Researcher: I have a nanobody and its target, the head decoration protein from Cupriavidus, possibly one domain of it. Residue numbers simply count along each chain as shown.

Target sequence: MQILQEGNHTAEFLLSEGPGQISREQGVLAPTAAALPSGQVLAKNADGKFEPFEEADVATQPAEAVLYGAVPASAVDQPISYIARLAEVAQARLTGYTIAAKAGLASKNIIVR

Starting nanobody: QVQLQESGGGLVQAGGSLRLSCAVSGSISRILVVDWYRQAPGKQRELVASLDGDGNPDYADSVKGRFTITRDNAKNTVYLQMNSLKPEDTAVYYCHAVVLLPGNPIEGSNYWGQGTQVTVSS

Co-folded model of the target and the binder:
């Protein structure tokens, strides 16, 4: 018997989600200089593409999503899967989270625990 | 029609105290989160304190132990008690809230107040 050890990073932030994949969406991530892990807090830019959340930009680009599957660095846009709504997430397992992200995530009914 | 109204700002000497109020008015079902932000001249807006719907507060490191955020559920009003004020606390303080509107029980709506000036003199 082969013992499979699943990596413990994908969706470790996710405590609960809505039924039938209602919480997940597909989107576009703008170019990134670094790989982004599962649990990266995301915001949208003016073009409607996702970027890592930055507290300095909170008034115009509030947090609104959490990256589901890790993605590599990319010089071009890349597709992502993300938590868009109706989920509970573990604060300790998020990347790029600050207190300023809480309100934006809450507006999508993404509850930080 | 939802409005956030800050009050309680003013001039105070270092070491003094102020209490800011943020009254949320208009047709809402529930307040999910209320935050206080501040913006000093030449600086970016920064979060100071946050209070979620369960009553759990969070604070920026620069104000922990000096500021306290609380809520009066009967009045839909959130307070920021600011003690041991320092000149670096001088800023315009903004209330920000995420609320559920009647007819949308799932997605919150964001609102900002106009701001109230706090000036701490040395």
């Amino acid at each position: 018997m082969q013992i499979l050890q699943e990596g413990n990073h994908t969706a470790e932030f996710l405590l609960s989600e809505g039924p039938g994949q209602i919480s997940r969406e597909q989107g576009v991530l703008a170019p990134t200089a670094a790989a982004l892990p599962s649990g990266q807090v995301l915001a949208k830019n003016a073009d409607g593409k996702f970027e890592p959340f930055e507290e300095a930009d909170v008034a115009t680009q509030p947090a609104e999503a959490v990256l589901y599957g890790a993605v590599p660095a990319s010089a071009v846009d890349q597709p992502i899967s993300y938590i868009a709504r109706l989920a509970e997430v573990a604060q300790a397992r998020l990347t790029g989270y600050t207190i300023a992200a809480k309100a934006g995530l809450a507006s999508k009914n993404i509850i930080v625990r | 029609q939802v409005q956030l109204q800050e009050s309680g700002g003013g001039l105070v000497q270092a070491g003094g105290s102020l209490r800011l109020s943020c009254a949320v008015s208009g047709s809402i079902s529930r307040i999910l989160v209320v935050d206080w932000y501040r913006q000093a001249p030449g600086k970016q807006r920064e979060l100071v304190a946050s209070l979620d719907g369960d009553g759990n507060p969070d604070y920026a490191d620069s104000v922990k132990g000096r500021f306290t955020i609380t809520r009066d559920n009967a009045k839909n009003t959130v307070y920021l008690q600011m003690n041991s004020l320092k000149p670096e606390d001088t800023a315009v303080y903004y209330c920000h809230a995420v609320v559920l509107l009647p007819g949308n029980p799932i997605e919150g709506s964001n609102y900002w107040g106009q701001g109230t000036q706090v000036t701490v003199s040395s």

How does the starting design sit?

Modeller: It lies against a target helix running from I99 to K108, and against nearby loops around E55 to P62. That helix is a mix of small alanines and basic lysines. In the binder, V33 in CDR1 rests on target A103. In CDR2, D52 and D58 both form salt bridges with target K102. In CDR3, E107 pairs with target K108, and G108 shares a backbone-to-backbone hydrogen bond with target S107. Framework residues Y37, Q44, L47 and W112 cover the rest. Nobody has made or tested any of these proteins: the structures and the binding effects alike are computed.

Researcher: Take the edit V33F, in CDR1. Which direction does predicted binding move?

Modeller: Upward, by prediction, so F33 joins the working design. V33 reaches only target A103, whereas F33 covers A103, A106 and K102. The likely reason is that a larger, greasy ring buries more of this alanine-lined surface. Elsewhere, W112 gains contact with target V58, while D58 loses its salt bridge with K102, so the gain comes despite that loss.

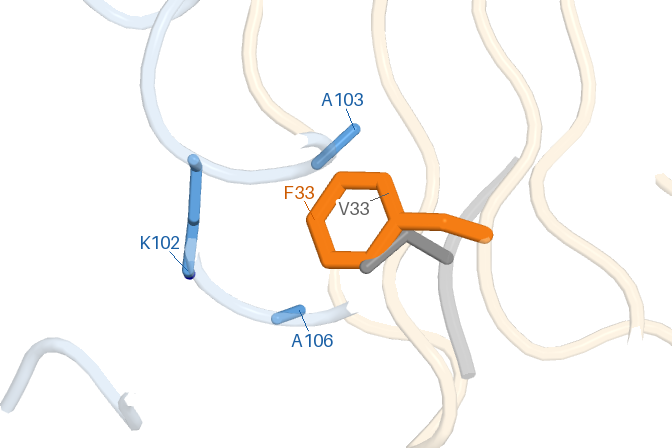
Close-up of the edit V33F, with the old side chain in gray, the new one in orange and target residues K102, A103 and A106 in blue. These views use one predicted model apiece and draw its polar contacts as dashes; only those that persist from model to model count as bonds in the text.

Researcher: Next is I106F, in CDR3. How should this variant be ranked against the working design in binding the target?

Modeller: Above it, according to the prediction, and F106 is carried forward. The modelled contacts don't say why. Before and after, the residue's backbone makes the same hydrogen bond to target N109, and no new side-chain contact appears.

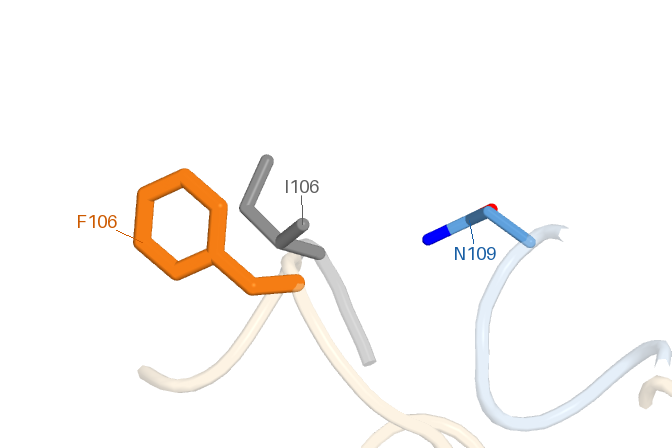
Close-up of the edit I106F near target residue N109.

Researcher: Now E107D, also in CDR3. Should this variant bind the target worse than the working design?

Modeller: Yes, it is predicted to bind worse, so E107 stays. E107 holds a salt bridge with target K108. D107 loses it and only grazes S107, K108 and N109. Both residues are acidic, so the probable problem is length: aspartate is shorter and may not reach the lysine.

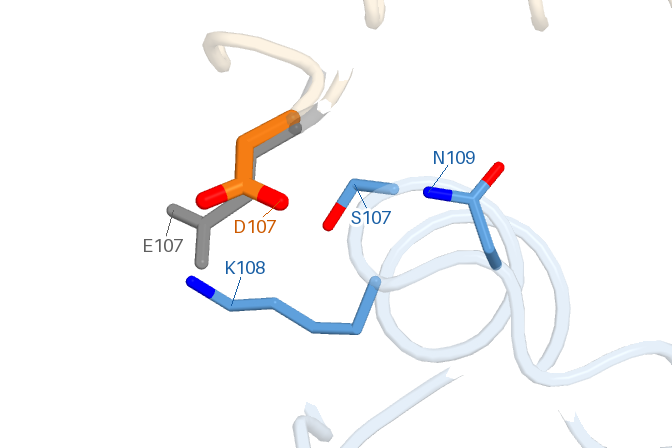
Close-up of the edit E107D beside target residues S107, K108 and N109.

Researcher: In CDR2, consider D58I. Which way does predicted binding go?

Modeller: Downward, and by a large predicted margin; D58 is kept. Both side chains lie against target I99, so the listed contact survives the swap. What disappears is the negative charge. Even without a modelled salt bridge in the working design, an acid near basic K102 may still be favorable, though that is an inference.

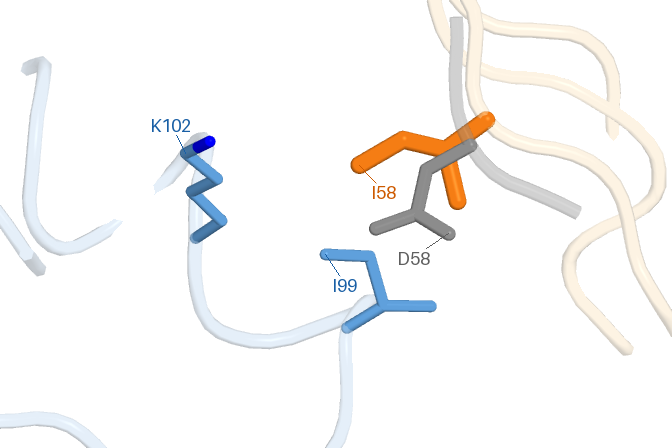
Close-up of the edit D58I with target residues I99 and K102.

Researcher: Back to CDR1 with F33W, a still larger aromatic. Where does this variant rank against the working design?

Modeller: Far below it, by prediction, and F33 remains. F33 covers target K102, A103 and A106, but the model can't place W33 with confidence, so its contacts are unknown. Tryptophan may simply be too big for the space that phenylalanine fills.

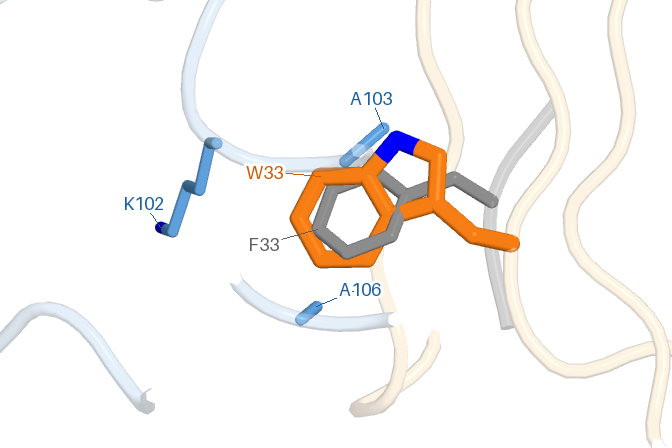
Close-up of the edit F33W near target residues K102, A103 and A106.

Researcher: Then E107K, which reverses a charge in CDR3. Is it expected to bind worse than the working design?

Modeller: Yes, much worse, on the prediction; E107 stays. The salt bridge between E107 and target K108 can't exist with a lysine here, and the modelled position of K107 is unreliable. Two positive charges facing each other would probably repel.

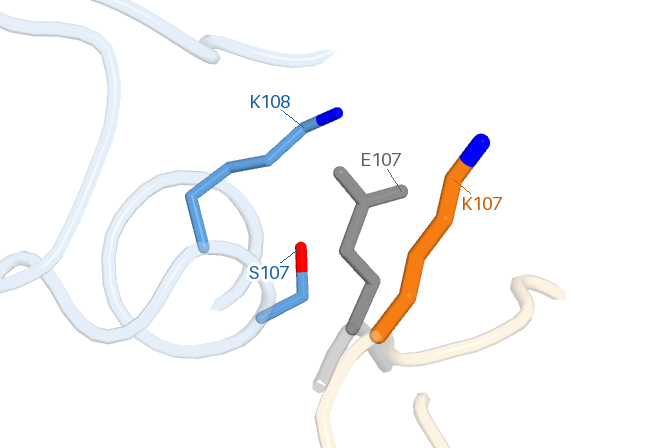
Close-up of the edit E107K with target residues S107 and K108.

Researcher: What about L32Y, next door to F33 in CDR1? Which direction does predicted binding move?

Modeller: Downward, by a lot, in the predictions, and the working design keeps L32. The contacts point the other way. L32 makes only light contact with target A106 and S107, while Y32 rests more firmly on A106, and D52 regains a salt bridge with K102. Nothing in the modelled interface accounts for the loss.

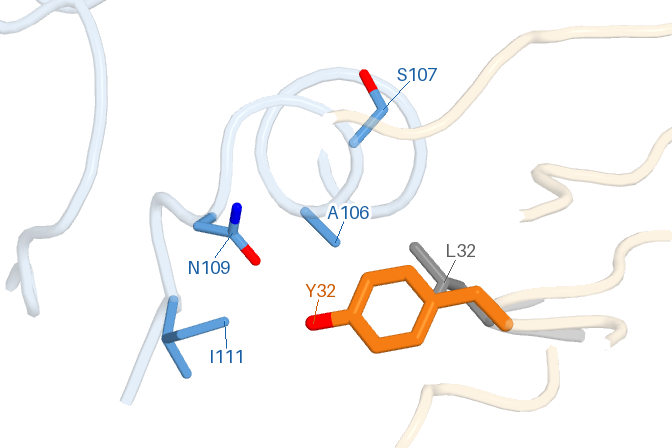
Close-up of the edit L32Y with target residues A106, S107, N109 and I111.

Researcher: At the start of CDR3, there is H96Y. How should it be ranked?

Modeller: Level with the working design, as predicted, so H96 is left in place. H96 brushes target A103, and Y96 brushes A103 and P62. With such light contact either way, this position probably contributes little through its side chain.

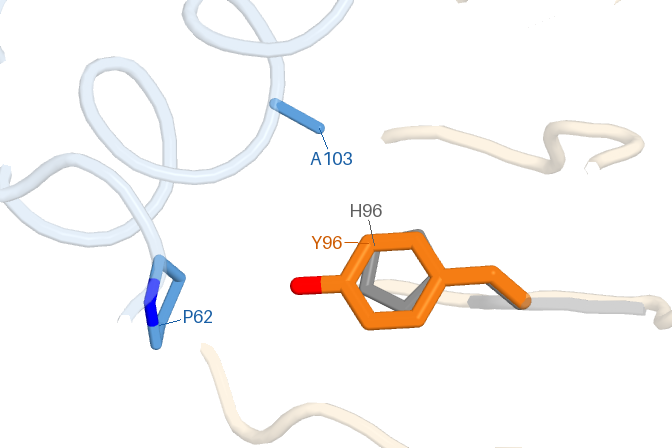
Close-up of the edit H96Y near target residues P62 and A103.

Researcher: S50R puts a long, charged side chain into CDR2. Should I expect worse binding than the working design?

Modeller: Yes, far worse, if the prediction holds; S50 stays. The small serine lightly meets target I99. R50 has no trustworthy placement, so its contacts can't be read. A bulky, positive side chain close to target K102 is likely to be unwelcome.

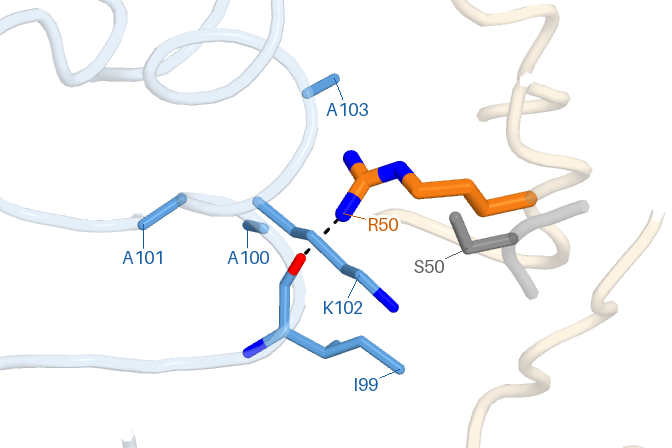
Close-up of the edit S50R facing target residues I99, A100, A101, K102 and A103.

Researcher: Consider G108I in CDR3, where glycine has no side chain at all. Which direction for this variant?

Modeller: Downward, with a large predicted drop, so G108 is retained. In the working design, G108 and target S107 are joined backbone to backbone. The model gives no dependable position for I108, so whether that bond survives is unclear. An added side chain may crowd a place where the two chains run close.

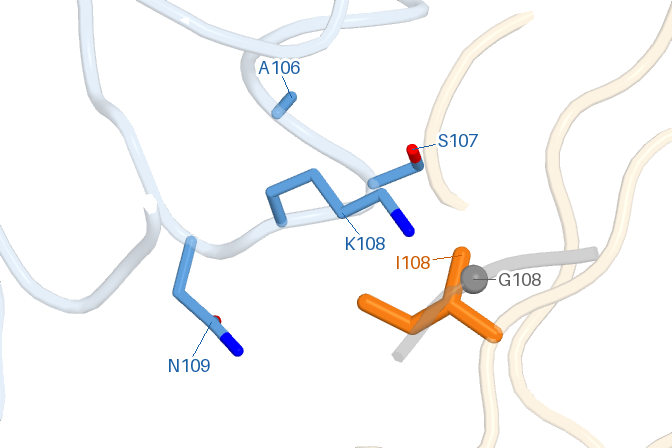
Close-up of the edit G108I, laid onto the earlier design's pose, with target residues A106, S107, K108 and N109.

Researcher: L32T returns to CDR1 with a smaller, more polar residue. Where does it rank?

Modeller: Below the working design, by prediction, and L32 holds its place. The light touch on target A106 and S107 is gone, and T32 has no steady contact of its own. D52 again gains a salt bridge with K102, which evidently doesn't compensate in the prediction. Losing greasy surface beside the alanine is a plausible cause.

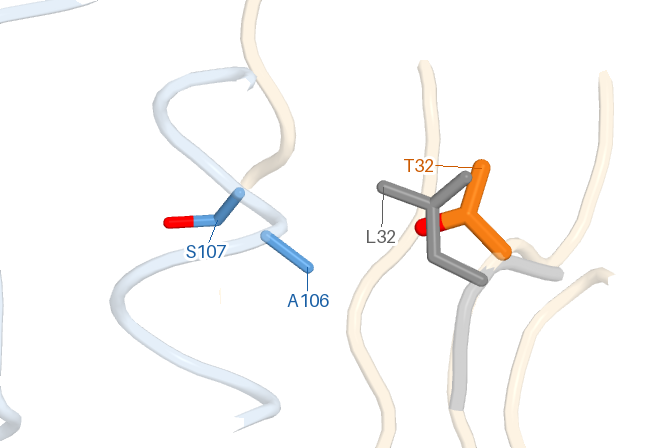
Close-up of the edit L32T with target residues A106 and S107.

Researcher: Now N110G, late in CDR3. Is this variant predicted to bind worse than the working design?

Modeller: Yes, far worse in the prediction, so N110 stays for now. N110 only skims target P62 and S107, yet G110 loses even that. Removing the side chain leaves nothing to meet these two residues, and glycine may also loosen the loop.

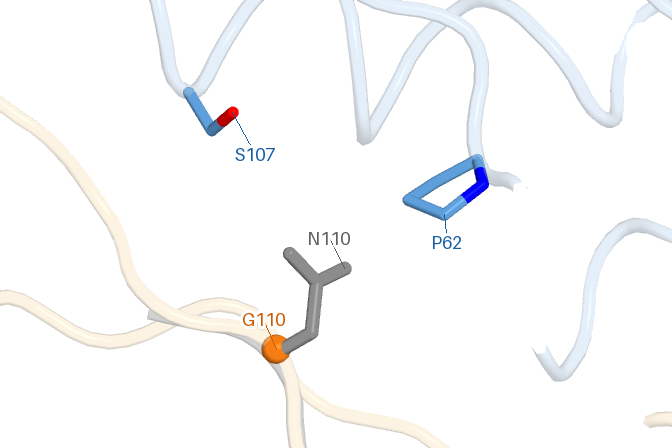
Close-up of the edit N110G near target residues P62 and S107.

Researcher: G108Q tries a polar side chain where isoleucine was tried before. Which way does predicted binding move?

Modeller: Downward again, and the predicted fall is large; G108 remains. As with isoleucine, the new residue can't be placed reliably, so the fate of the backbone bond to target S107 is uncertain. Since a greasy and a polar side chain both fare badly, bulk looks a likelier culprit than polarity.

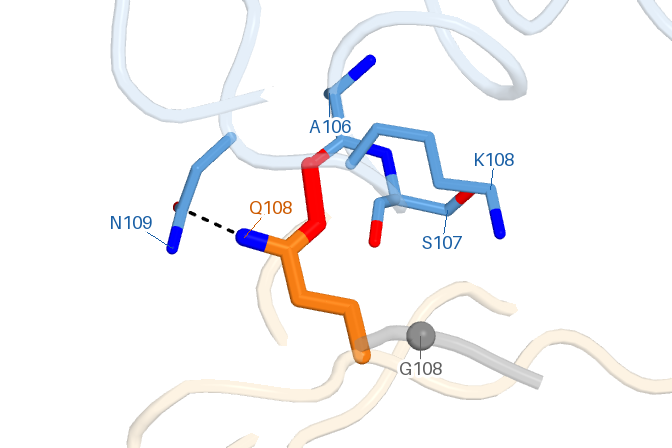
Close-up of the edit G108Q with target residues A106, S107, K108 and N109.

Researcher: E107L swaps the acid in CDR3 for a greasy residue of moderate size. How does it rank?

Modeller: Far below the working design, by prediction, so E107 is kept. L107 still lies against target K108, but the salt bridge is gone. Contact alone seems a poor substitute for opposite charge at this lysine.

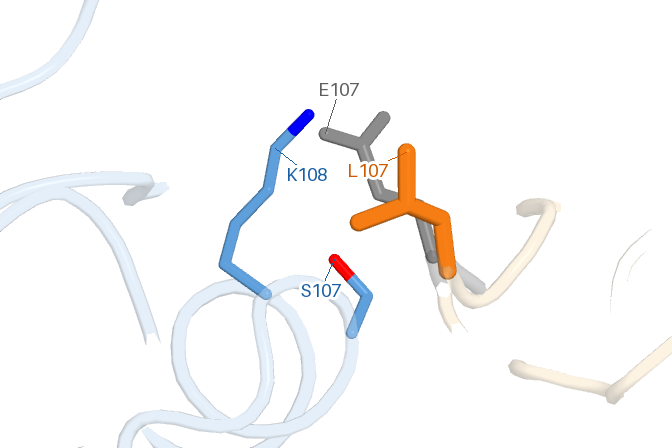
Close-up of the edit E107L beside target residues S107 and K108.

Researcher: N110H revisits that late CDR3 position with a larger ring. Should it bind worse than the working design?

Modeller: No, it is predicted to bind better, and H110 is carried forward. Where N110 merely skims target P62 and S107, H110 rests squarely on P62 and forms a hydrogen bond with S107. Histidine's ring probably suits the proline while its polarity suits the serine.

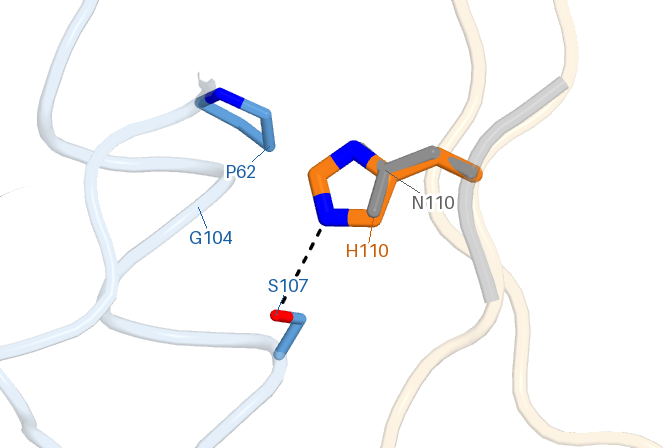
Close-up of the edit N110H with target residues P62, G104 and S107.

Researcher: With H110 in place, F106I puts the starting residue back in CDR3. Which direction now?

Modeller: Neither; predicted binding stays flat, and the working design keeps F106. The backbone hydrogen bond to target N109 is present with either side chain. The earlier advantage of F106 doesn't show here, so it may be small or depend on the neighboring residues.

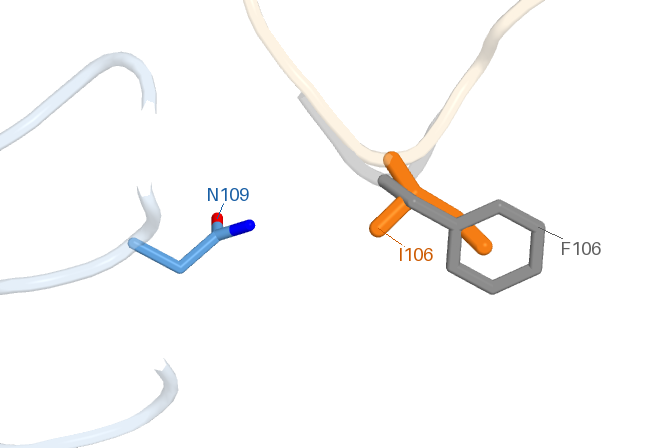
Close-up of the edit F106I near target residue N109.

Researcher: And D58W, a large aromatic in CDR2? Where does it rank?

Modeller: Below the working design, by prediction, so D58 stays. W58 still lies on target I99, and D52 gains a salt bridge with K102. Against that, Y37 loses its contact with target A100, and L47 loses a backbone hydrogen bond to E55. Tryptophan's bulk may disturb these neighbors, and the acid's charge is lost, as it was with isoleucine.

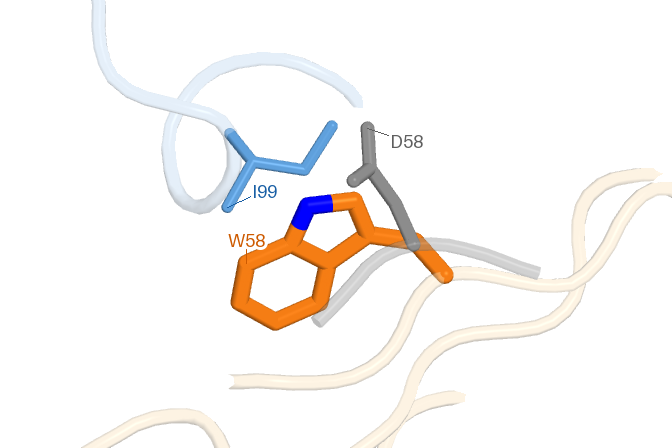
Close-up of the edit D58W with target residue I99.

Researcher: Which design comes out on top?

Modeller: The one carrying V33F, I106F and N110H, predicted to bind far better than the start.

Best design: QVQLQESGGGLVQAGGSLRLSCAVSGSISRILFVDWYRQAPGKQRELVASLDGDGNPDYADSVKGRFTITRDNAKNTVYLQMNSLKPEDTAVYYCHAVVLLPGNPFEGSHYWGQGTQVTVSS

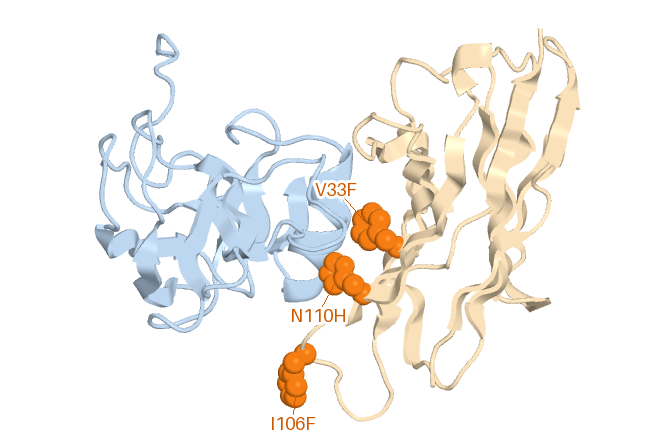
The whole complex, with the target in pale blue, the binder in pale orange and the side chains that differ from the start as orange spheres.

Researcher: So what does this target want from a binder?

Modeller: The predictions favor a greasy, mid-sized ring at 33, lying over A103 and A106: phenylalanine does better than valine, and tryptophan much worse. At 107 they favor glutamate, with both the charge and the length to pair with K108. At 108 they favor glycine, beside S107, since neither side chain tried there is tolerated. At 110, histidine is favored for meeting P62 and S107.

Keep aspartate at 58, though its salt bridge isn't essential, and leucine at 32, though the contacts don't fully explain why. Avoid arginine at 50 and lysine at 107, next to a surface already rich in lysine. Position 96 accepts histidine or tyrosine equally, and the benefit of phenylalanine over isoleucine at 106 remains doubtful. Framework residues Y37, Q44, L47 and W112 also line the modelled interface, but no edit tests them directly.